# Designing a nanobody against a PadR C-terminal domain protein

The starting design is a nanobody (VHH) that sits against a helical surface of its target, the transcription regulator PadR C-terminal domain-containing protein from Chloroflexota. All structures here are computer models, and the binding outcomes are predictions drawn from them, not measurements.

Target sequence: MSAVLGKLKQLEKYVTLTGGTSHDPVLELALGKLVSREAIQLERQKARLQAQLEIFEQQYGMNTDVFYARFEQGELGDKMDFIEWAATCEMVGNLEKQLAALGTEKSDLQ

Starting design: QVQLVESGGGLVQAGGSLRLSCAASGLNFFLYTMGWFRQAPGKEREFVAAITSSGSTDYADSVKGRFTISRDNSKNTQYLQMNSLKPEDTAVYYCAAGVFRDARDPSDAVYWGQGTQVTVSS

Predicted complex (target, then binder):
Amino acid sequence: MSAVLGKLKQLEKYVTLTGGTSHDPVLELALGKLVSREAIQLERQKARLQAQLEIFEQQYGMNTDVFYARFEQGELGDKMDFIEWAATCEMVGNLEKQLAALGTEKSDLQ
Amino acid sequence: QVQLVESGGGLVQAGGSLRLSCAASGLNFFLYTMGWFRQAPGKEREFVAAITSSGSTDYADSVKGRFTISRDNSKNTQYLQMNSLKPEDTAVYYCAAGVFRDARDPSDAVYWGQGTQVTVSS
């Protein structure tokens, strides 16, 4: 179990025991800044990988969604570019899941 | 869920050897470049070694000739054989996975393990 998860569970228990009303605005702001900082880092990483996906799409004349479906079905072989393209696609999907988990409260503001 | 789990760290005397392993799950392992980074107390995390999906390797100058990275795709595992260990090799060693176009930049790794301690006594 990571030390970060342990600390988050401690904070959850503390806030729960105080009925969610004993915190001050400084704690709310600090936690929000940590979540926002993490989201910014993940978005930067995702943007770099999406730029690489666009390069592959232009090079091979195929959308990444179509590429990945065909690659998974064994239709394209295992050329080095296709291995990299597939890994990049998987990593973007994982980053999107992480961003969705961090951005639930923020997405409600739009 | 992607997990990278390191093992094989420990205490060893200078001149000794250790073999680190990193078992991966939750990803299509054969697609990824695998790597090792290390961090000594008070220092930035630094590149140690990487191995591409095709088996090409890269090493930091400080470990070249002493360390060997390898992978076994059938076991979803990469290895770092560390020979002729020096006190300056003391660090937490981290397994990493990604598409490292420049393998030396830790910001290009997407997946990280929790780290394993290597301590080399003089």

Residues are numbered sequentially along each chain, without an antibody numbering scheme. In CDR1, binder L31 lies on target F71, I83, A86 and A87, while binder N28 and Y32 hydrogen-bond to target E90. CDR2 touches target M80 through S54. CDR3 covers target M91 with V99, V110 and Y111, forms a salt bridge from R101 to target E84, and makes backbone hydrogen bonds to target Q45 and R48.

## 1. N28->T

Binder N28, in CDR1, hydrogen-bonds to target E90 and rests against it. Predicted binding after N28->T is on par with that of the starting design, which is retained. Threonine keeps a hydrogen bond to E90 and adds one through the backbone, so either small polar residue seems to serve.

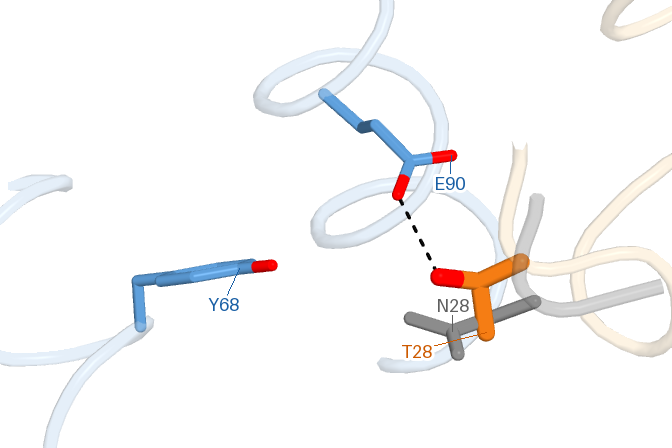
N28->T near target Y68 and E90, with the old side chain gray, the new one orange and target residues blue. The close-ups each come from a single predicted structure, whose polar contacts are dashed; the discussion ignores those that don't recur across predictions.

## 2. Y111->L

Binder Y111, at the end of CDR3, lies against target M91 and N94. The binder with Y111->L is predicted to outbind the starting design and becomes the best design so far.

Leucine touches only M91, but binder V99 shifts from target E84 to T88, and binder F100 reaches target Q52. A smaller, nonpolar side chain may suit the methionine and let the loop settle differently.

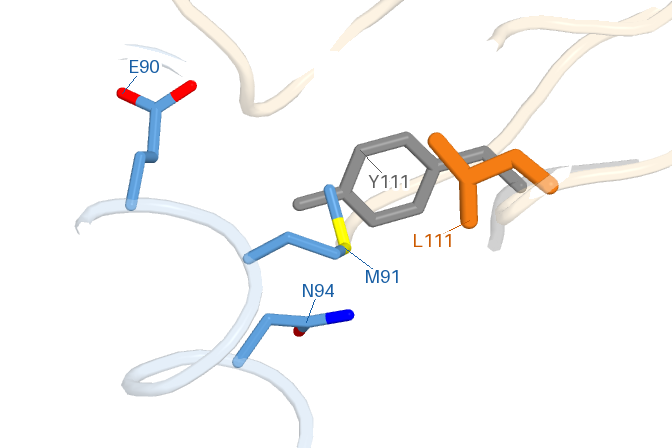
Y111->L beside target E90, M91 and N94.

## 3. R101->H and D108->E

Both CDR3 residues form salt bridges: binder R101 with target D81 and E84, and binder D108 with target R48. Benchmarked against the best design so far, this variant ranks lower for predicted binding and is dropped.

H101 contacts target Q52 instead of the acidic pair, and E108 touches R48 without a salt bridge. Histidine is shorter than arginine and mostly uncharged. The lost charge pairs probably explain the decline, though either mutation could be responsible.

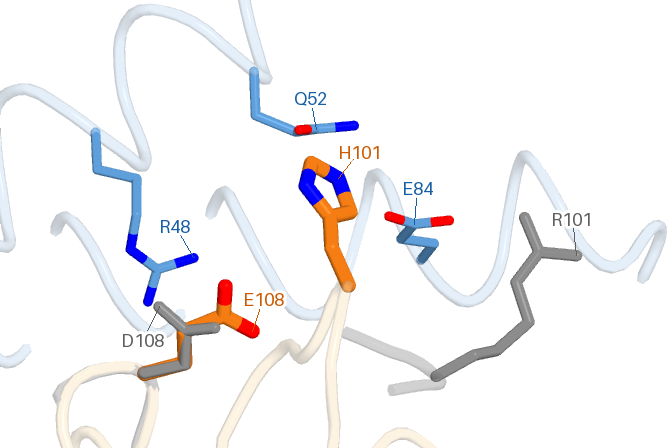
R101->H and D108->E with target R48, Q52 and E84, the old binder laid onto the new pose.

## 4. F100->G and L111->Y

In CDR3, binder F100 rests on target Q52 and binder L111 on target M91. Predicted binding after these mutations is far worse than that of the best design so far, and neither is kept.

G100 only grazes target E84, while Y111 again touches M91 and N94. Restoring tyrosine undoes the change that helped in trial 2, and glycine may add to the cost by loosening the loop.

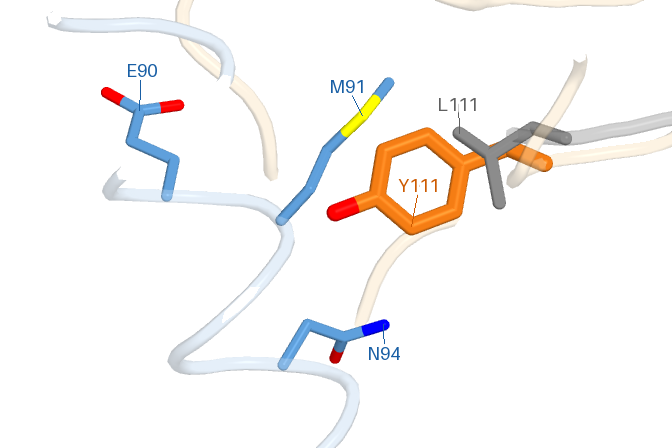
L111->Y with target E90, M91 and N94.

## 5. R101->F and L111->I

Binder R101 lies on target M80 and pairs with D81 and E84, while binder L111 contacts target M91. The binder with R101->F and L111->I is predicted to underperform the best design so far by a wide margin and is discarded.

The model cannot place this variant reliably, so its contacts are unknown. Phenylalanine cannot form salt bridges, which is a plausible cause, but isoleucine's branching near the backbone may also matter.

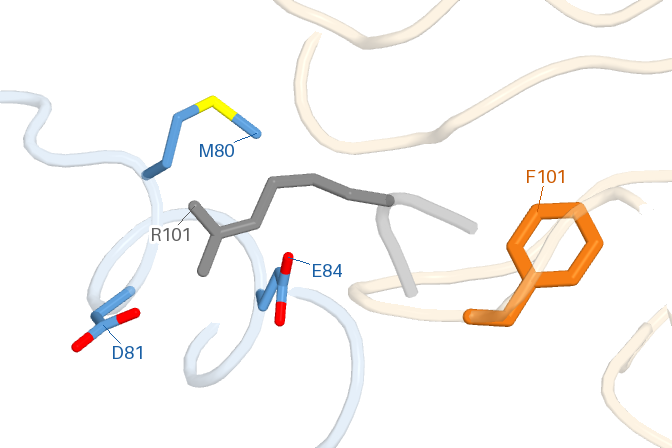
R101->F with target M80, D81 and E84, the variant laid onto the earlier design's pose.

## 6. N28->Y and V99->G

Binder N28 hydrogen-bonds to target E90, and binder V99, in CDR3, sits on target A87 and T88. Against the best design so far, the variant ranks far lower for predicted binding and is set aside.

No dependable binding arrangement emerges. Tyrosine may be too bulky beside E90, or glycine may leave a gap where valine covered the helix.

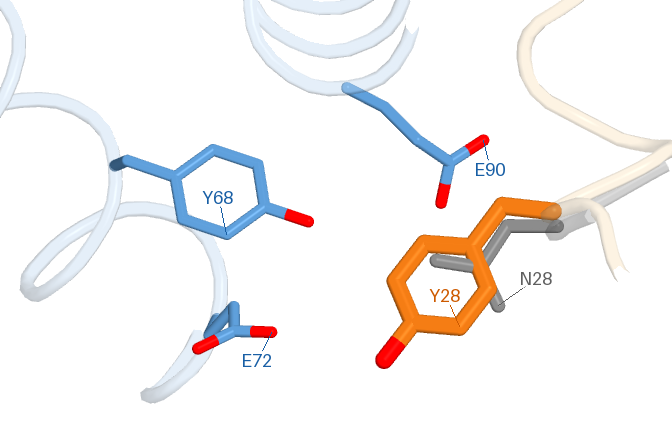
N28->Y with target Y68, E72 and E90, the variant laid onto the earlier design's pose.

## 7. N28->T and F30->Y

In CDR1, binder N28 bonds to target E90, while binder F30 has no consistent target contact. Predicted binding after these mutations is better than that of the best design so far, and both join L111 in the design.

T28 preserves the hydrogen bonds to E90, and Y30 just brushes target F71 and I83. The neutral result of trial 1 hints at a role for Y30, but that trial used a different background. The contacts do not clearly explain the gain.

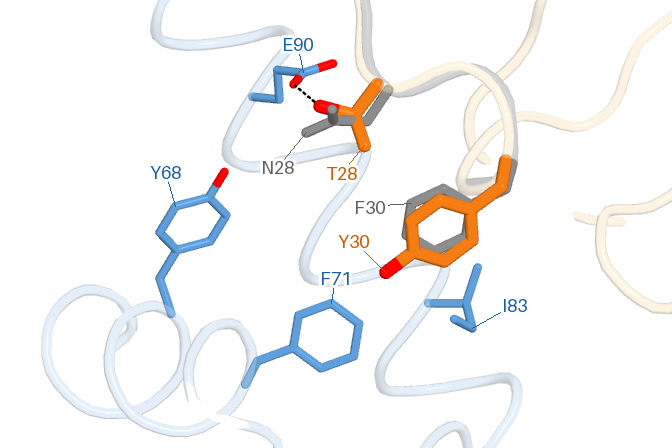
N28->T and F30->Y with target Y68, F71, I83 and E90.

## 8. A109->F and V110->Q

In CDR3, binder A109 is only marginally in contact with target Q45, and binder V110 lies on target L49 and M91. The binder with A109->F and V110->Q is predicted to outbind the best design so far and takes its place.

F109 still hardly touches Q45. Q110 keeps valine's contacts and adds a hydrogen bond to Q45, while binder V99, F100 and R101 gain contacts with target M91, R48 and M80, respectively. Glutamine may suit a spot where nonpolar surface meets a polar partner, although its effect is not isolated.

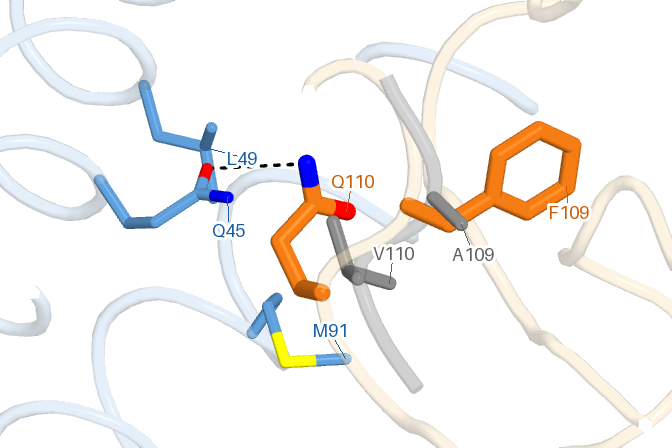
A109->F and V110->Q with target Q45, L49 and M91.

## 9. R101->V and L111->Y

Binder R101 now hydrogen-bonds to the backbone of target M80 as well as pairing with D81 and E84, and binder L111 rests on target M91. Benchmarked against the best design so far, the variant ranks far lower for predicted binding and is not kept.

Its position on the target is uncertain. Both mutations may contribute, since valine lacks arginine's reach and charge, and tyrosine fared worse than leucine in trial 2.

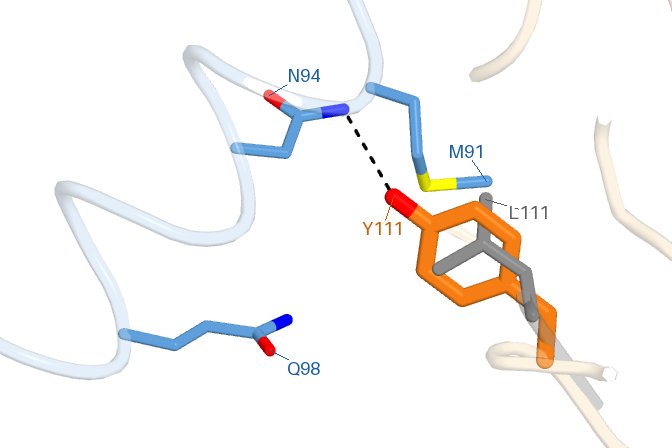
L111->Y with target M91, N94 and Q98.

## 10. F100->S and S107->G

Binder F100 spans target R48, L49 and Q52, and binder S107, also in CDR3, makes backbone hydrogen bonds to target Q45 and R48. Predicted binding after these mutations is on par with that of the best design so far, which stays unchanged.

S100 merely skims target E84, and G107 keeps the backbone bond to R48. The ring at 100 appears dispensable here despite its contacts, and a backbone bond needs no particular side chain.

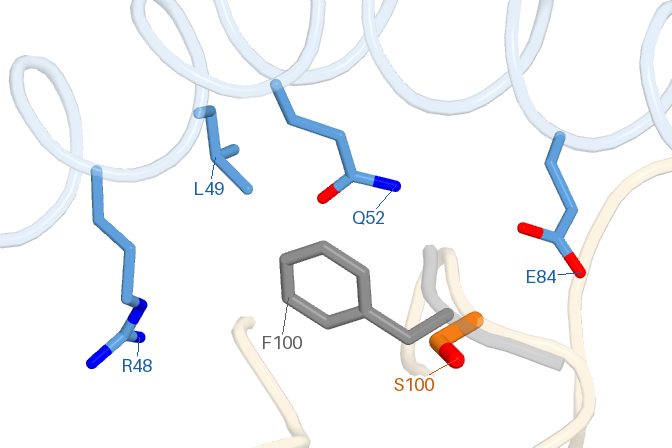
F100->S with target R48, L49, Q52 and E84.

## 11. L31->F

Binder L31, in CDR1, covers the nonpolar patch of target F71, I83, A86 and A87. The binder with L31->F is predicted to match the best design so far, so leucine stays.

Phenylalanine covers the same residues and extends to target E90. The patch seems to accept either hydrophobic side chain, with no evident reward for extra size.

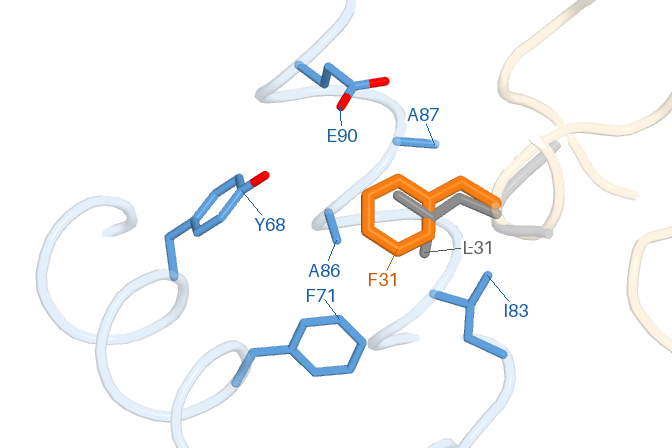
L31->F with target Y68, F71, I83, A86, A87 and E90.

## 12. S54->A and L111->M

Binder S54, in CDR2, only brushes target M80, while binder L111 sits on target M91. Compared with the best design so far, the variant ranks about equally for predicted binding and is not adopted.

Both replacements reproduce the old contacts. The hydroxyl at 54 probably does little, and flexible, nonpolar methionine seems able to stand in for leucine.

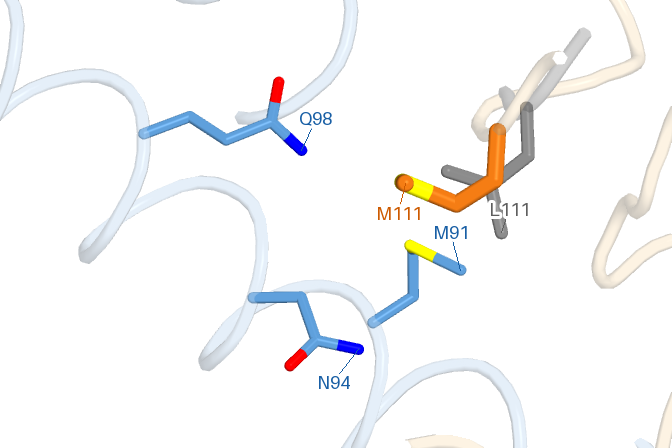
L111->M with target M91, N94 and Q98.

## 13. T28->N and R101->Y

Binder T28 hydrogen-bonds to target E90, and binder R101 engages target M80, D81 and E84. Predicted binding after these mutations is worse than that of the best design so far, and both are dropped.

N28 still bonds to E90, but Y101 retains only contact with M80. Since asparagine and threonine were comparable in trial 1, the lost salt bridges are the likelier cause.

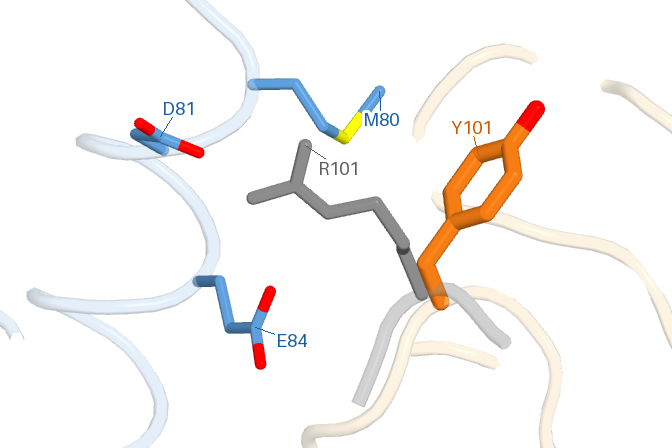
R101->Y with target M80, D81 and E84.

## 14. L31->S and D108->S

Binder L31 lies on the patch around target F71 and I83, and binder D108 pairs with target R48. The binder with both serines is predicted to fall far short of the best design so far and is discarded.

The model settles on no trustworthy complex. Serine supplies neither leucine's hydrophobic bulk nor aspartate's charge, and either loss could account for the result.

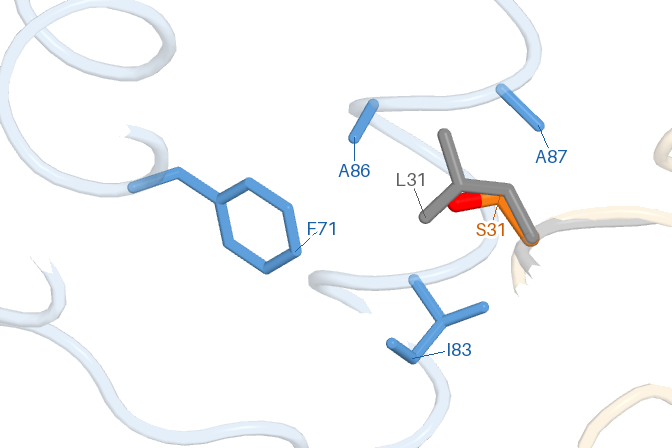
L31->S with target F71, I83, A86 and A87, the variant laid onto the earlier design's pose.

## 15. Y32->V and Q110->E

Binder Y32, in CDR1, lies across target A87, E90 and M91 and hydrogen-bonds to E90. Binder Q110 bonds to target Q45 and rests on L49 and M91. Benchmarked against the best design so far, the variant ranks far lower for predicted binding and is set aside.

How it would dock is unclear. Valine lacks tyrosine's ring and hydroxyl, while glutamate would bring a charge next to nonpolar residues, so both are plausible liabilities.

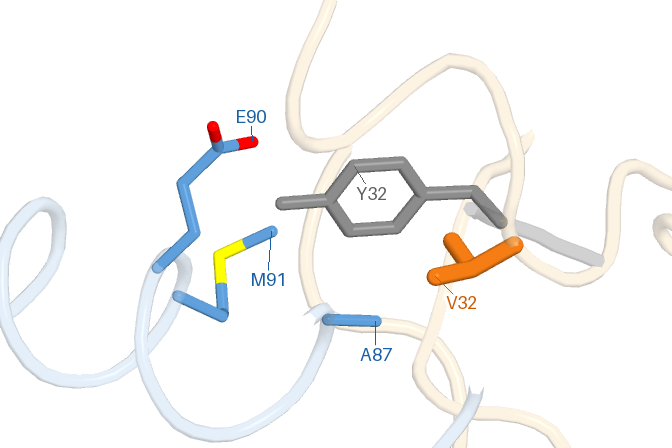
Y32->V with target A87, E90 and M91, the variant laid onto the earlier design's pose.

## 16. F100->G and Q110->A

Binder F100 contacts target R48, L49 and Q52, and binder Q110 contacts target Q45, L49 and M91. Predicted binding after these mutations is worse than that of the best design so far, so neither is carried forward.

G100 scarcely reaches target E84. A110 loses Q45 and L49, instead touching target M91 and L95 and making a backbone bond to Q98. Binder R101 also loses hydrogen bonds to target M80 and E84. As serine was tolerated at 100, glycine's flexibility or the missing glutamine is a likelier cause than the missing ring.

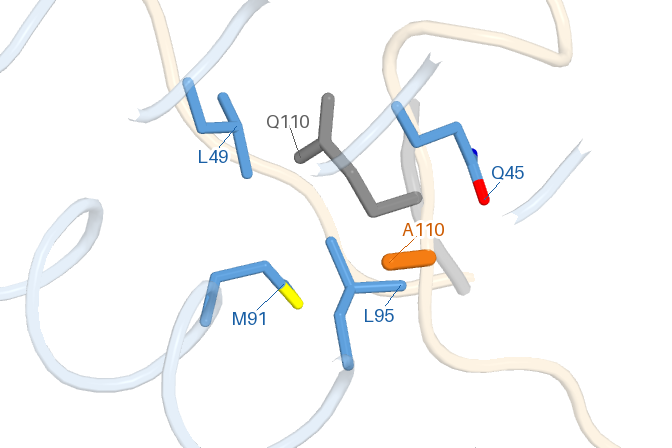
Q110->A with target Q45, L49, M91 and L95.

## The final design

The best design overall comes from trial 8 and carries N28->T, F30->Y, A109->F, V110->Q and Y111->L. Its predicted binding is far better than that of the starting design, and its interface is modelled with confidence.

Final design: QVQLVESGGGLVQAGGSLRLSCAASGLTFYLYTMGWFRQAPGKEREFVAAITSSGSTDYADSVKGRFTISRDNSKNTQYLQMNSLKPEDTAVYYCAAGVFRDARDPSDFQLWGQGTQVTVSS

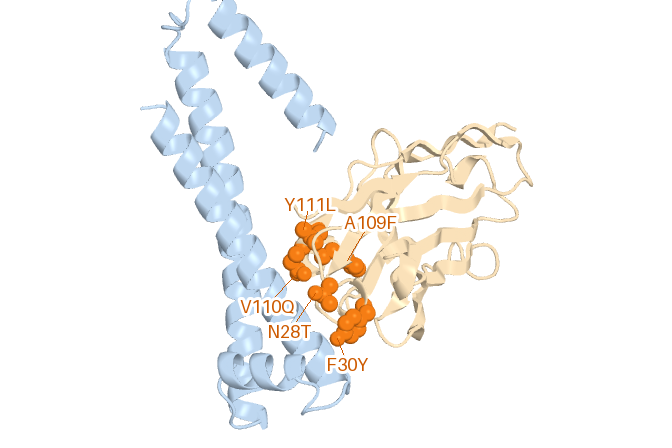
The whole final complex, with the target pale blue, the binder pale orange and side chains that differ from the start as orange spheres.

## What the target wants from a binder

The predictions favor nonpolar cover on the target's helices. Binder position 31 takes leucine or phenylalanine against target F71, I83, A86 and A87. Binder V99 and Y32 cover target A87 and M91, and position 111 does better on M91 with leucine than tyrosine, with methionine apparently comparable to leucine.

They also favor matched polar partners around that core: binder R101 for target D81 and E84, binder D108 for target R48, and binder Q110 for target Q45. Target E90 takes hydrogen bonds from binder Y32 and from threonine or asparagine at 28. Binder Y30 and F109 arrived in improved designs but make little contact, and positions 54 and 107 appear tolerant.

The clearest thing to avoid is replacing R101, as every variant that does so has weaker predicted binding. The predictions also disfavor variants with glycine at 99 or 100, tyrosine at 28, smaller residues at 31 or 32, a replacement for D108, or glutamate or alanine at 110. All of these warnings come from paired mutations, so the individual costs remain uncertain.